Interviewer: The target is a Bola-like protein from Kickxellaceae.

Target sequence: MVTADEIESLIQTNIGDIHKIQIEDVSGGCGSMFNVMIVSDKFKGLMRLKQHKLVHQALGDKMKELHALTLKLYTEEQYQKTVSESAEAADKSQ

Starting nanobody, numbered sequentially along the chain: QVQLVETGGGLVQPGGSLRLSCTASGFTISDGFVTWYRQAPGKQRELVAVIVVETGRTNYTDSVRGRFTISRDNTKNMVYLQMNSLKPEDTAVYYCNVDFLESWGQGTQVTVSS

The predicted pose of the binder on its target:
């Protein structure tokens, strides 16, 4: 039994420097499948595999209780580029 | 030009079918996850279906399991929600979202009228 609050607490504690985090239980409330988006410069300079390992290590033994964990990880720069492209589209539709 | 656009809604009789589309323009759905939500008047937005882009793994809220199918077209940057055996309680505005980004479309209205 894993909660979104528990996942967030572990990530905040064990990774830190979290600019943005969003978590959703996609198992209908069973606490076994989560989608997670994280923005942190702790991911900077790491290959995708290492970034995922950092999150798995932060969750520790709780990983064993999950059927699925889907991650979308950004540095602050990557996130701002994604958001800026969205804002640019809104401007042009004006 | 990044935008999420939901299409395919309409008025149908109970037992009917609709296919909703979520189109992303200005960025590519390459990994991560896409989620369909719905919101009926006076109610909170609720999760309907989710697809994990890389694996194709799906899940559904219990009230639509077996009736709705989320899928994606790998070649067209699109995600679909096939809705079969529609019921009046499925009446809502349907929204898609990619990776929890804060960009929301206008949604598409589904009305199931007895």

Designer: Every structure and outcome here is a computed prediction, and none is a laboratory measurement.

Interviewer: What is the verdict on D31L: tighter, looser or the same binding?

Designer: Much looser, by prediction. The binder's Asp31, in CDR1, forms a salt bridge with the target's Lys72. Leucine has no charge to pair with the lysine, and the variant finds no reliable binding position. The starting design remains the current lead.

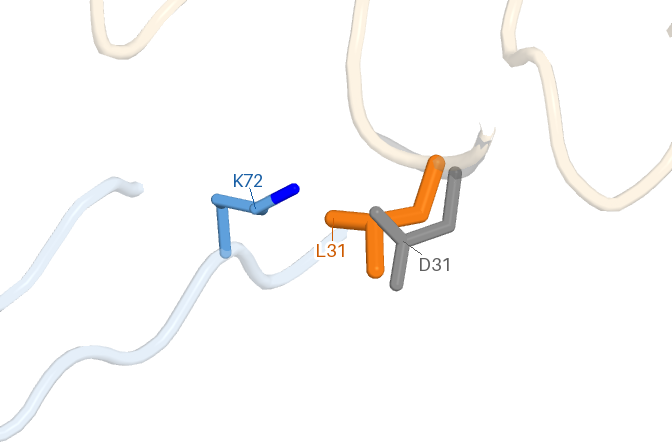
D31L laid onto the earlier pose near target Lys72, with the old side chain gray, the new one orange and the target's residues blue. Dashes in these pictures mark polar contacts in a single prediction; some don't hold up in repeat predictions, and the text doesn't count them.

Interviewer: Is F33S a neutral change?

Designer: No, it is predicted to be very detrimental. Phe33, in CDR1, lies against the target's strand residues Asn35, Val36 and Thr70. Serine is probably too small to cover that surface, and no dependable complex emerges.

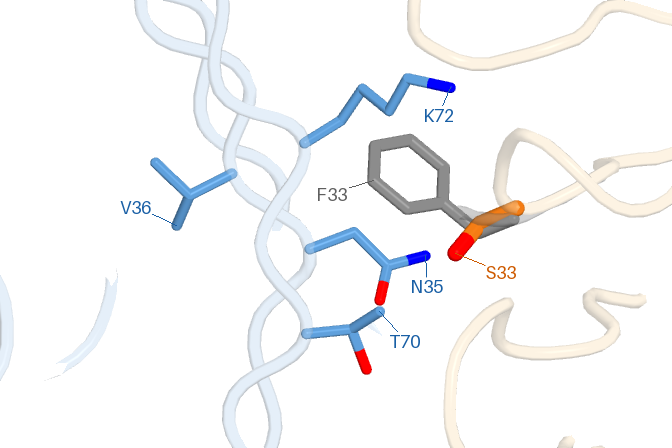
F33S laid onto the earlier pose, with target Asn35, Val36, Thr70 and Lys72.

Interviewer: Would the D99E variant bind more weakly than the current lead, or more strongly?

Designer: Far more weakly, the prediction says. Asp99, in CDR3, also pairs with the target's Lys72. Glutamate keeps the charge, yet the placement of the binder becomes uncertain, which suggests the extra methylene does not fit.

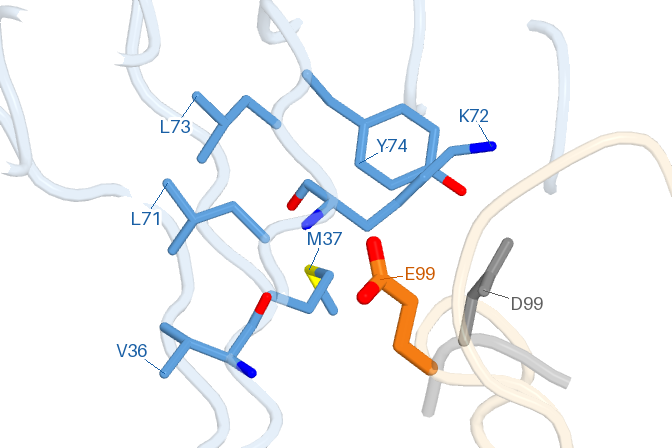
D99E laid onto the earlier pose, with target residues including Lys72 and Tyr74.

Interviewer: How would you characterise the effect of E102D?

Designer: Strongly unfavourable for predicted binding. Glu102, in CDR3, makes a salt bridge with the target's Lys20. The shorter aspartate may struggle to reach it, though the modelled complex is too uncertain to show that.

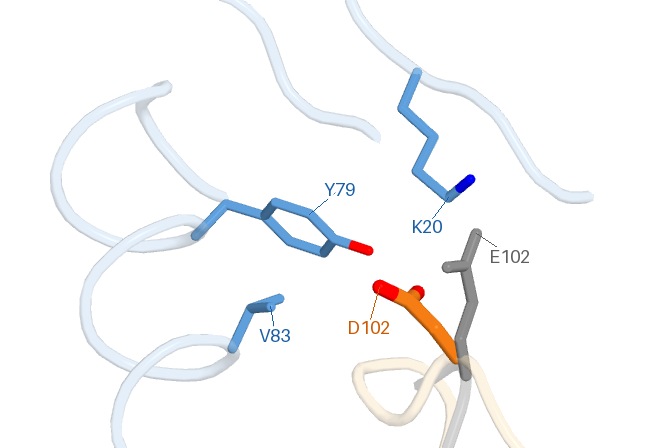
E102D laid onto the earlier pose, with target Lys20, Tyr79 and Val83.

Interviewer: Does F100M give the target a stronger partner?

Designer: Yes, a stronger one is predicted, and it becomes the current lead. Phe100, in CDR3, rests on the target's Gln22, Ile23, Glu24, Asn35 and Met37. Methionine keeps all but Met37, while the binder's Asp31 gains a salt bridge to the target's Arg48. A flexible side chain may let the whole binder settle more comfortably than a rigid ring does.

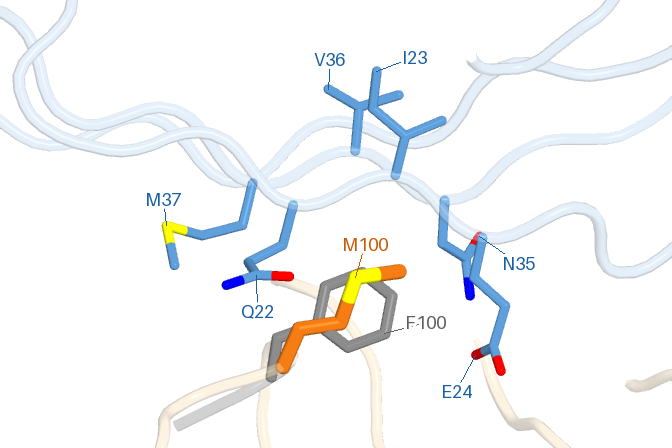
F100M with target Gln22, Ile23, Glu24, Asn35, Val36 and Met37.

Interviewer: With Met100 in place, is F33L tighter, looser or the same?

Designer: Much looser in the model, with no trustworthy binding position. Phe33 now touches the target's Lys72 as well as Asn35, Val36 and Thr70. Leucine is hydrophobic too, so the ring's broad, flat shape seems to matter.

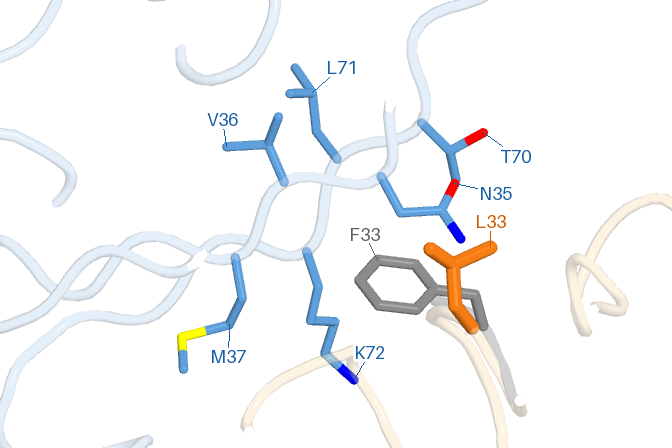
F33L laid onto the earlier pose, with target residues including Asn35, Val36, Thr70 and Lys72.

Interviewer: Is E54Q neutral for binding?

Designer: No, the computed effect is detrimental. In the current lead, Glu54 of CDR2 forms a salt bridge with Arg48, on a target helix. Glutamine is about the same size but only grazes the arginine, which points to the charge as the useful feature.

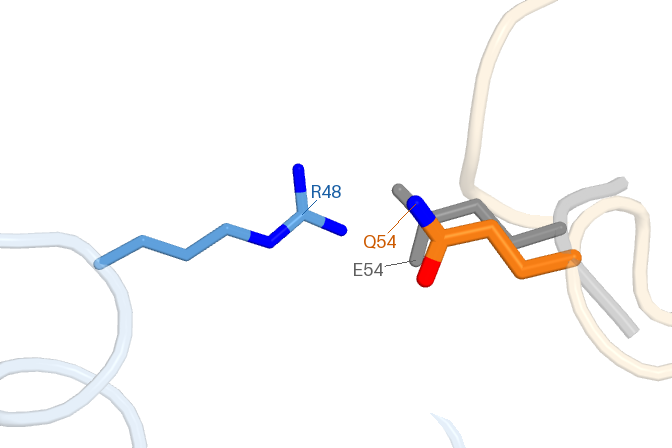
E54Q beside target Arg48.

Interviewer: Would L101V bind more weakly or more strongly?

Designer: More weakly, by prediction. Leu101, in CDR3, leans on the target's Tyr79, and valine touches both Tyr79 and Tyr74. Elsewhere, the binder's Gln1, Met100 and Glu102 add contacts with the target's Glu85, Met37 and Lys20, respectively, but Phe33 loses the target's Val36. That loss may matter, though the contacts give no clear explanation.

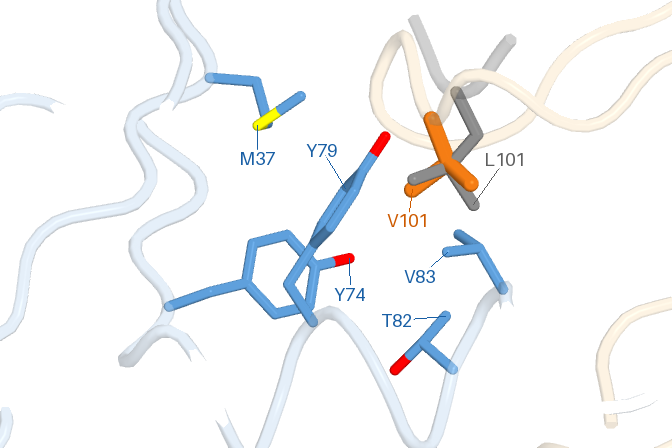
L101V with target residues including Tyr74, Tyr79 and Thr82.

Interviewer: What is the effect of D99N?

Designer: Favourable: predicted binding improves, and this mutation joins F100M in the current lead. Asp99 has a salt bridge to the target's Lys72 and a hydrogen bond to its Tyr74. Asparagine gives up both and simply rests against Lys72, so the contacts don't explain the gain. Together with the glutamate result, it suggests that size matters more than charge here.

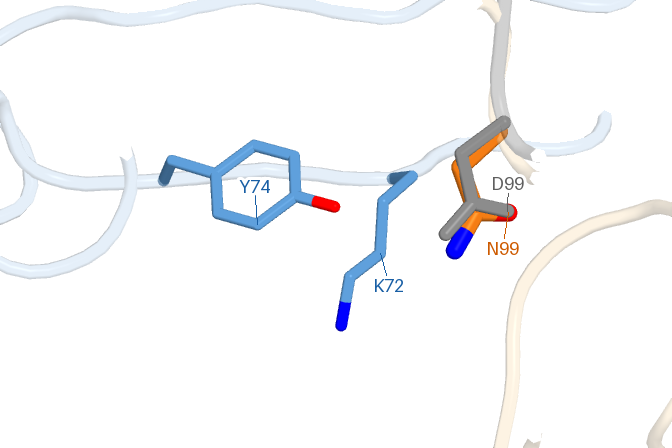
D99N with target Lys72 and Tyr74.

Interviewer: Does R57Y make a stronger partner than the current lead?

Designer: No, a far weaker one is expected. Arg57, in CDR2, only brushes the target's Met33 and Ala68. Tyrosine lies against Met33 and Val26 and hydrogen-bonds to the Val26 backbone, but the binder's Asp31 no longer nestles against the target's Lys72. The new local contacts may come at the expense of the fit elsewhere.

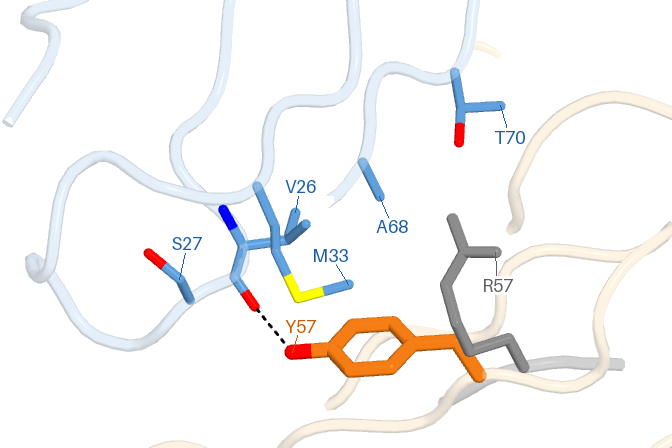
R57Y with target residues including Val26, Met33 and Ala68.

Interviewer: And the verdict on V50T?

Designer: Tighter, as modelled, so it is carried into the current lead. Val50, in CDR2, touches the target's loop residue Val26. Threonine has nearly the same shape and keeps that contact, while its hydroxyl adds a hydrogen bond to the target's Asn35. That bond plausibly outweighs the losses: Phe33's contact with the target's Lys72, and the hydrogen bond from the binder's Asn59 to the Val26 backbone.

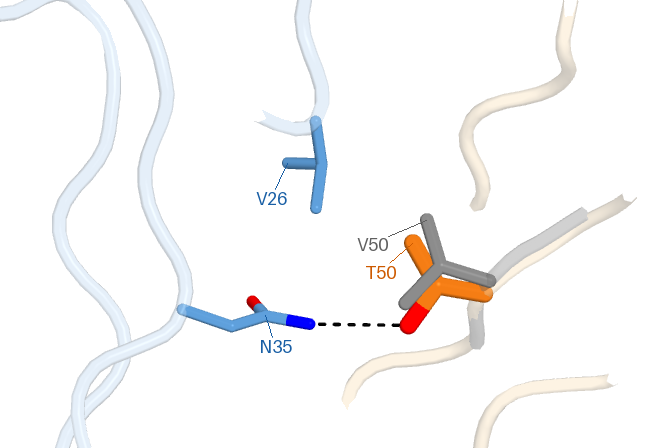
V50T with target Val26 and Asn35.

Interviewer: Is F33K a neutral mutation?

Designer: No, it is highly detrimental in the prediction, and the binder has no convincing placement. Lysine replaces the ring covering the target's Asn35, Val36 and Thr70 with a narrow, flexible chain. Like serine and leucine it lacks a flat face, and it also brings positive charge near the target's Lys72.

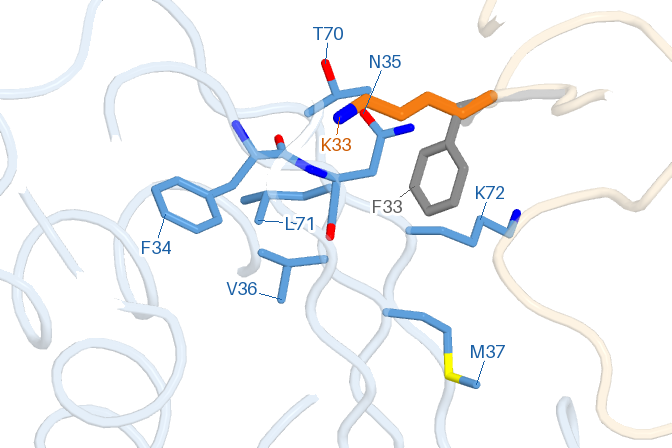
F33K laid onto the earlier pose, with target residues including Asn35, Val36, Thr70 and Lys72.

Interviewer: Would D31Y be weaker or stronger than the current lead?

Designer: Weaker is the expectation. Asp31 now forms salt bridges with both Arg48 and Lys72 of the target. Tyrosine still touches both, and it hydrogen-bonds to the target's His52 and Leu73 backbone, while the binder's Asn59 picks up the target's Met33. These additions apparently cannot replace a negative charge between the positive side chains.

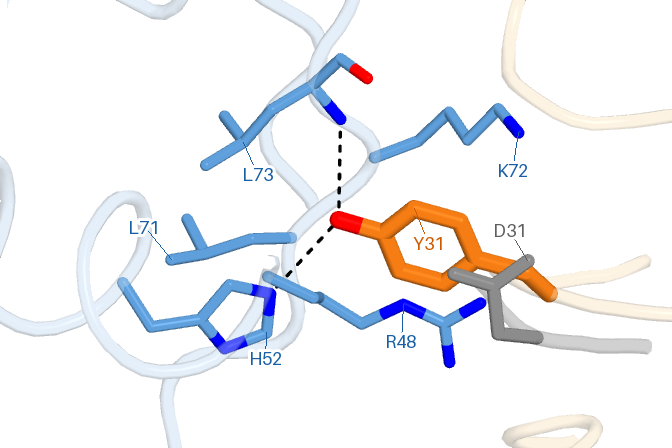
D31Y with target residues including Arg48, His52, Lys72 and Leu73.

Interviewer: How does D31L affect binding when it is made in the current lead?

Designer: Unfavourably: predicted binding suffers, though less severely than in the starting design. Leucine stays against the target's Arg48 but loses Lys72 and both salt bridges. As with tyrosine, the missing charge is the likely cause.

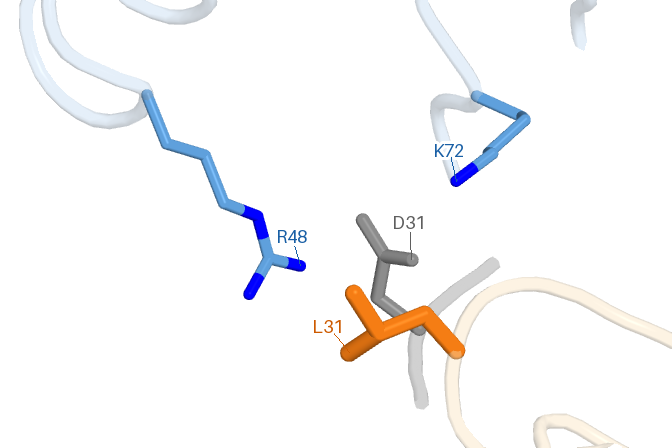
D31L with target Arg48 and Lys72.

Interviewer: Does T35H give the target a stronger partner?

Designer: No, a much weaker one, according to the model. The binder's Thr35, in CDR1, makes only glancing contact with the target's Glu24 and Asn35. With histidine there is no well-defined complex, perhaps because the ring needs more room than that gap offers.

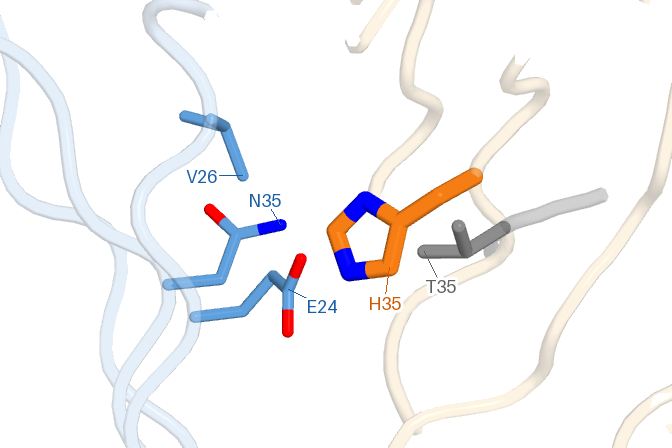
T35H with target Glu24, Val26 and Asn35.

Interviewer: With Asn99 and Thr50 now present, is F33L tighter, looser or the same?

Designer: Still far looser by prediction. Leucine keeps the target's Asn35 and Thr70 and reaches Lys72, but gives up Val36, which the binder's Met100 now touches. Asp31 trades its salt bridge and close fit with Lys72 for a backbone hydrogen bond, and Thr50 loses the target's Val26. The phenylalanine ring seems to keep the surrounding contacts in register.

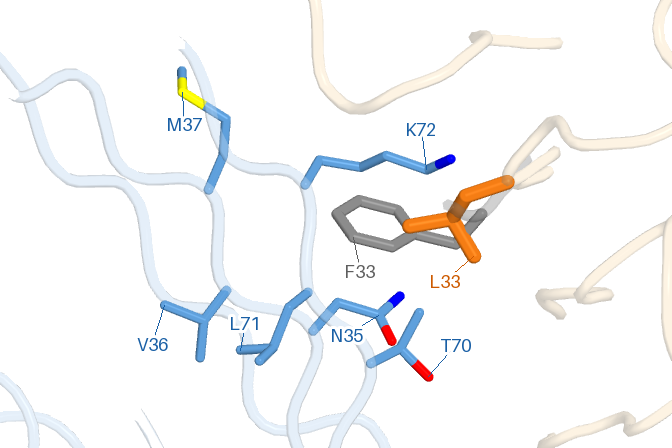
F33L with target residues including Asn35, Val36, Thr70 and Lys72.

Interviewer: Is T35I neutral?

Designer: No, it is computed to be detrimental. Like threonine, isoleucine only skims the target's Glu24 and Asn35. The binder's Asn59 even gains a hydrogen bond to the target's Val26 backbone and a contact with Met33, so the contacts don't account for the decline. Both isoleucine and histidine are larger than threonine, which hints that a small residue suits this polar spot.

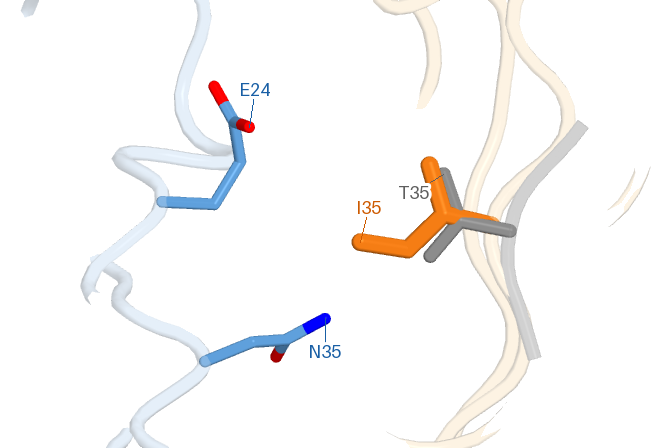
T35I with target Glu24 and Asn35.

Interviewer: Would E102M bind more weakly or more strongly?

Designer: Far more weakly, as predicted. The salt bridge from Glu102 to the target's Lys20 disappears, and methionine makes no lasting contact with the target, although the binder's Asn59 gains the target's Met33. Aspartate offers charge without length and methionine length without charge, so this position appears to need both.

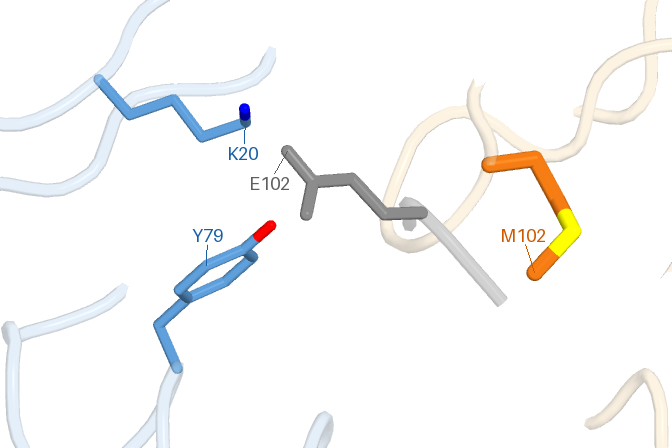
E102M with target Lys20 and Tyr79.

Interviewer: Which design comes out best overall?

Designer: The one carrying V50T+D99N+F100M. It is predicted to bind far better than the starting nanobody, and its interface is modelled with confidence.

Its sequence is: QVQLVETGGGLVQPGGSLRLSCTASGFTISDGFVTWYRQAPGKQRELVATIVVETGRTNYTDSVRGRFTISRDNTKNMVYLQMNSLKPEDTAVYYCNVNMLESWGQGTQVTVSS

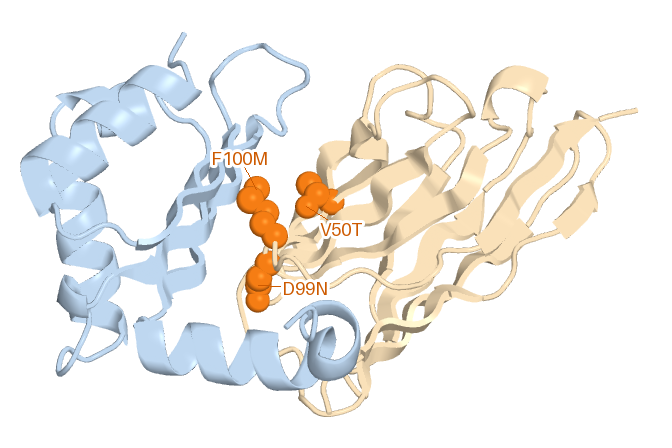
The whole final complex, with the target pale blue, the binder pale orange and the side chains that differ from the start as orange spheres.

Interviewer: So what does this target want from a binder?

Designer: The predictions favour acidic side chains facing its positive ones: Asp31 for the target's Arg48 and Lys72, Glu54 for Arg48, and the full length of Glu102 for Lys20. At position 99, though, they prefer a compact, neutral asparagine against Lys72.

On the target's strands, they favour the aromatic Phe33 over Asn35, Val36 and Thr70, the flexible Met100 along Gln22, Ile23, Glu24 and Asn35, and the small, polar Thr50 touching Val26 and hydrogen-bonding to Asn35. Leu101 suits the target's Tyr74, Tyr79 and Thr82 better than valine does. The binder's Tyr37, Leu47, Val52 and Asn59 complete the interface around the target's Glu24, Val26 and Thr70, but their alternatives are untested.

The predictions argue against removing the charge at binder positions 31, 54 or 102, replacing the ring at 33, enlarging 35 or 99, or putting tyrosine at 57. Extra contacts alone are a poor guide, since several variants gain them and still have weaker predicted binding.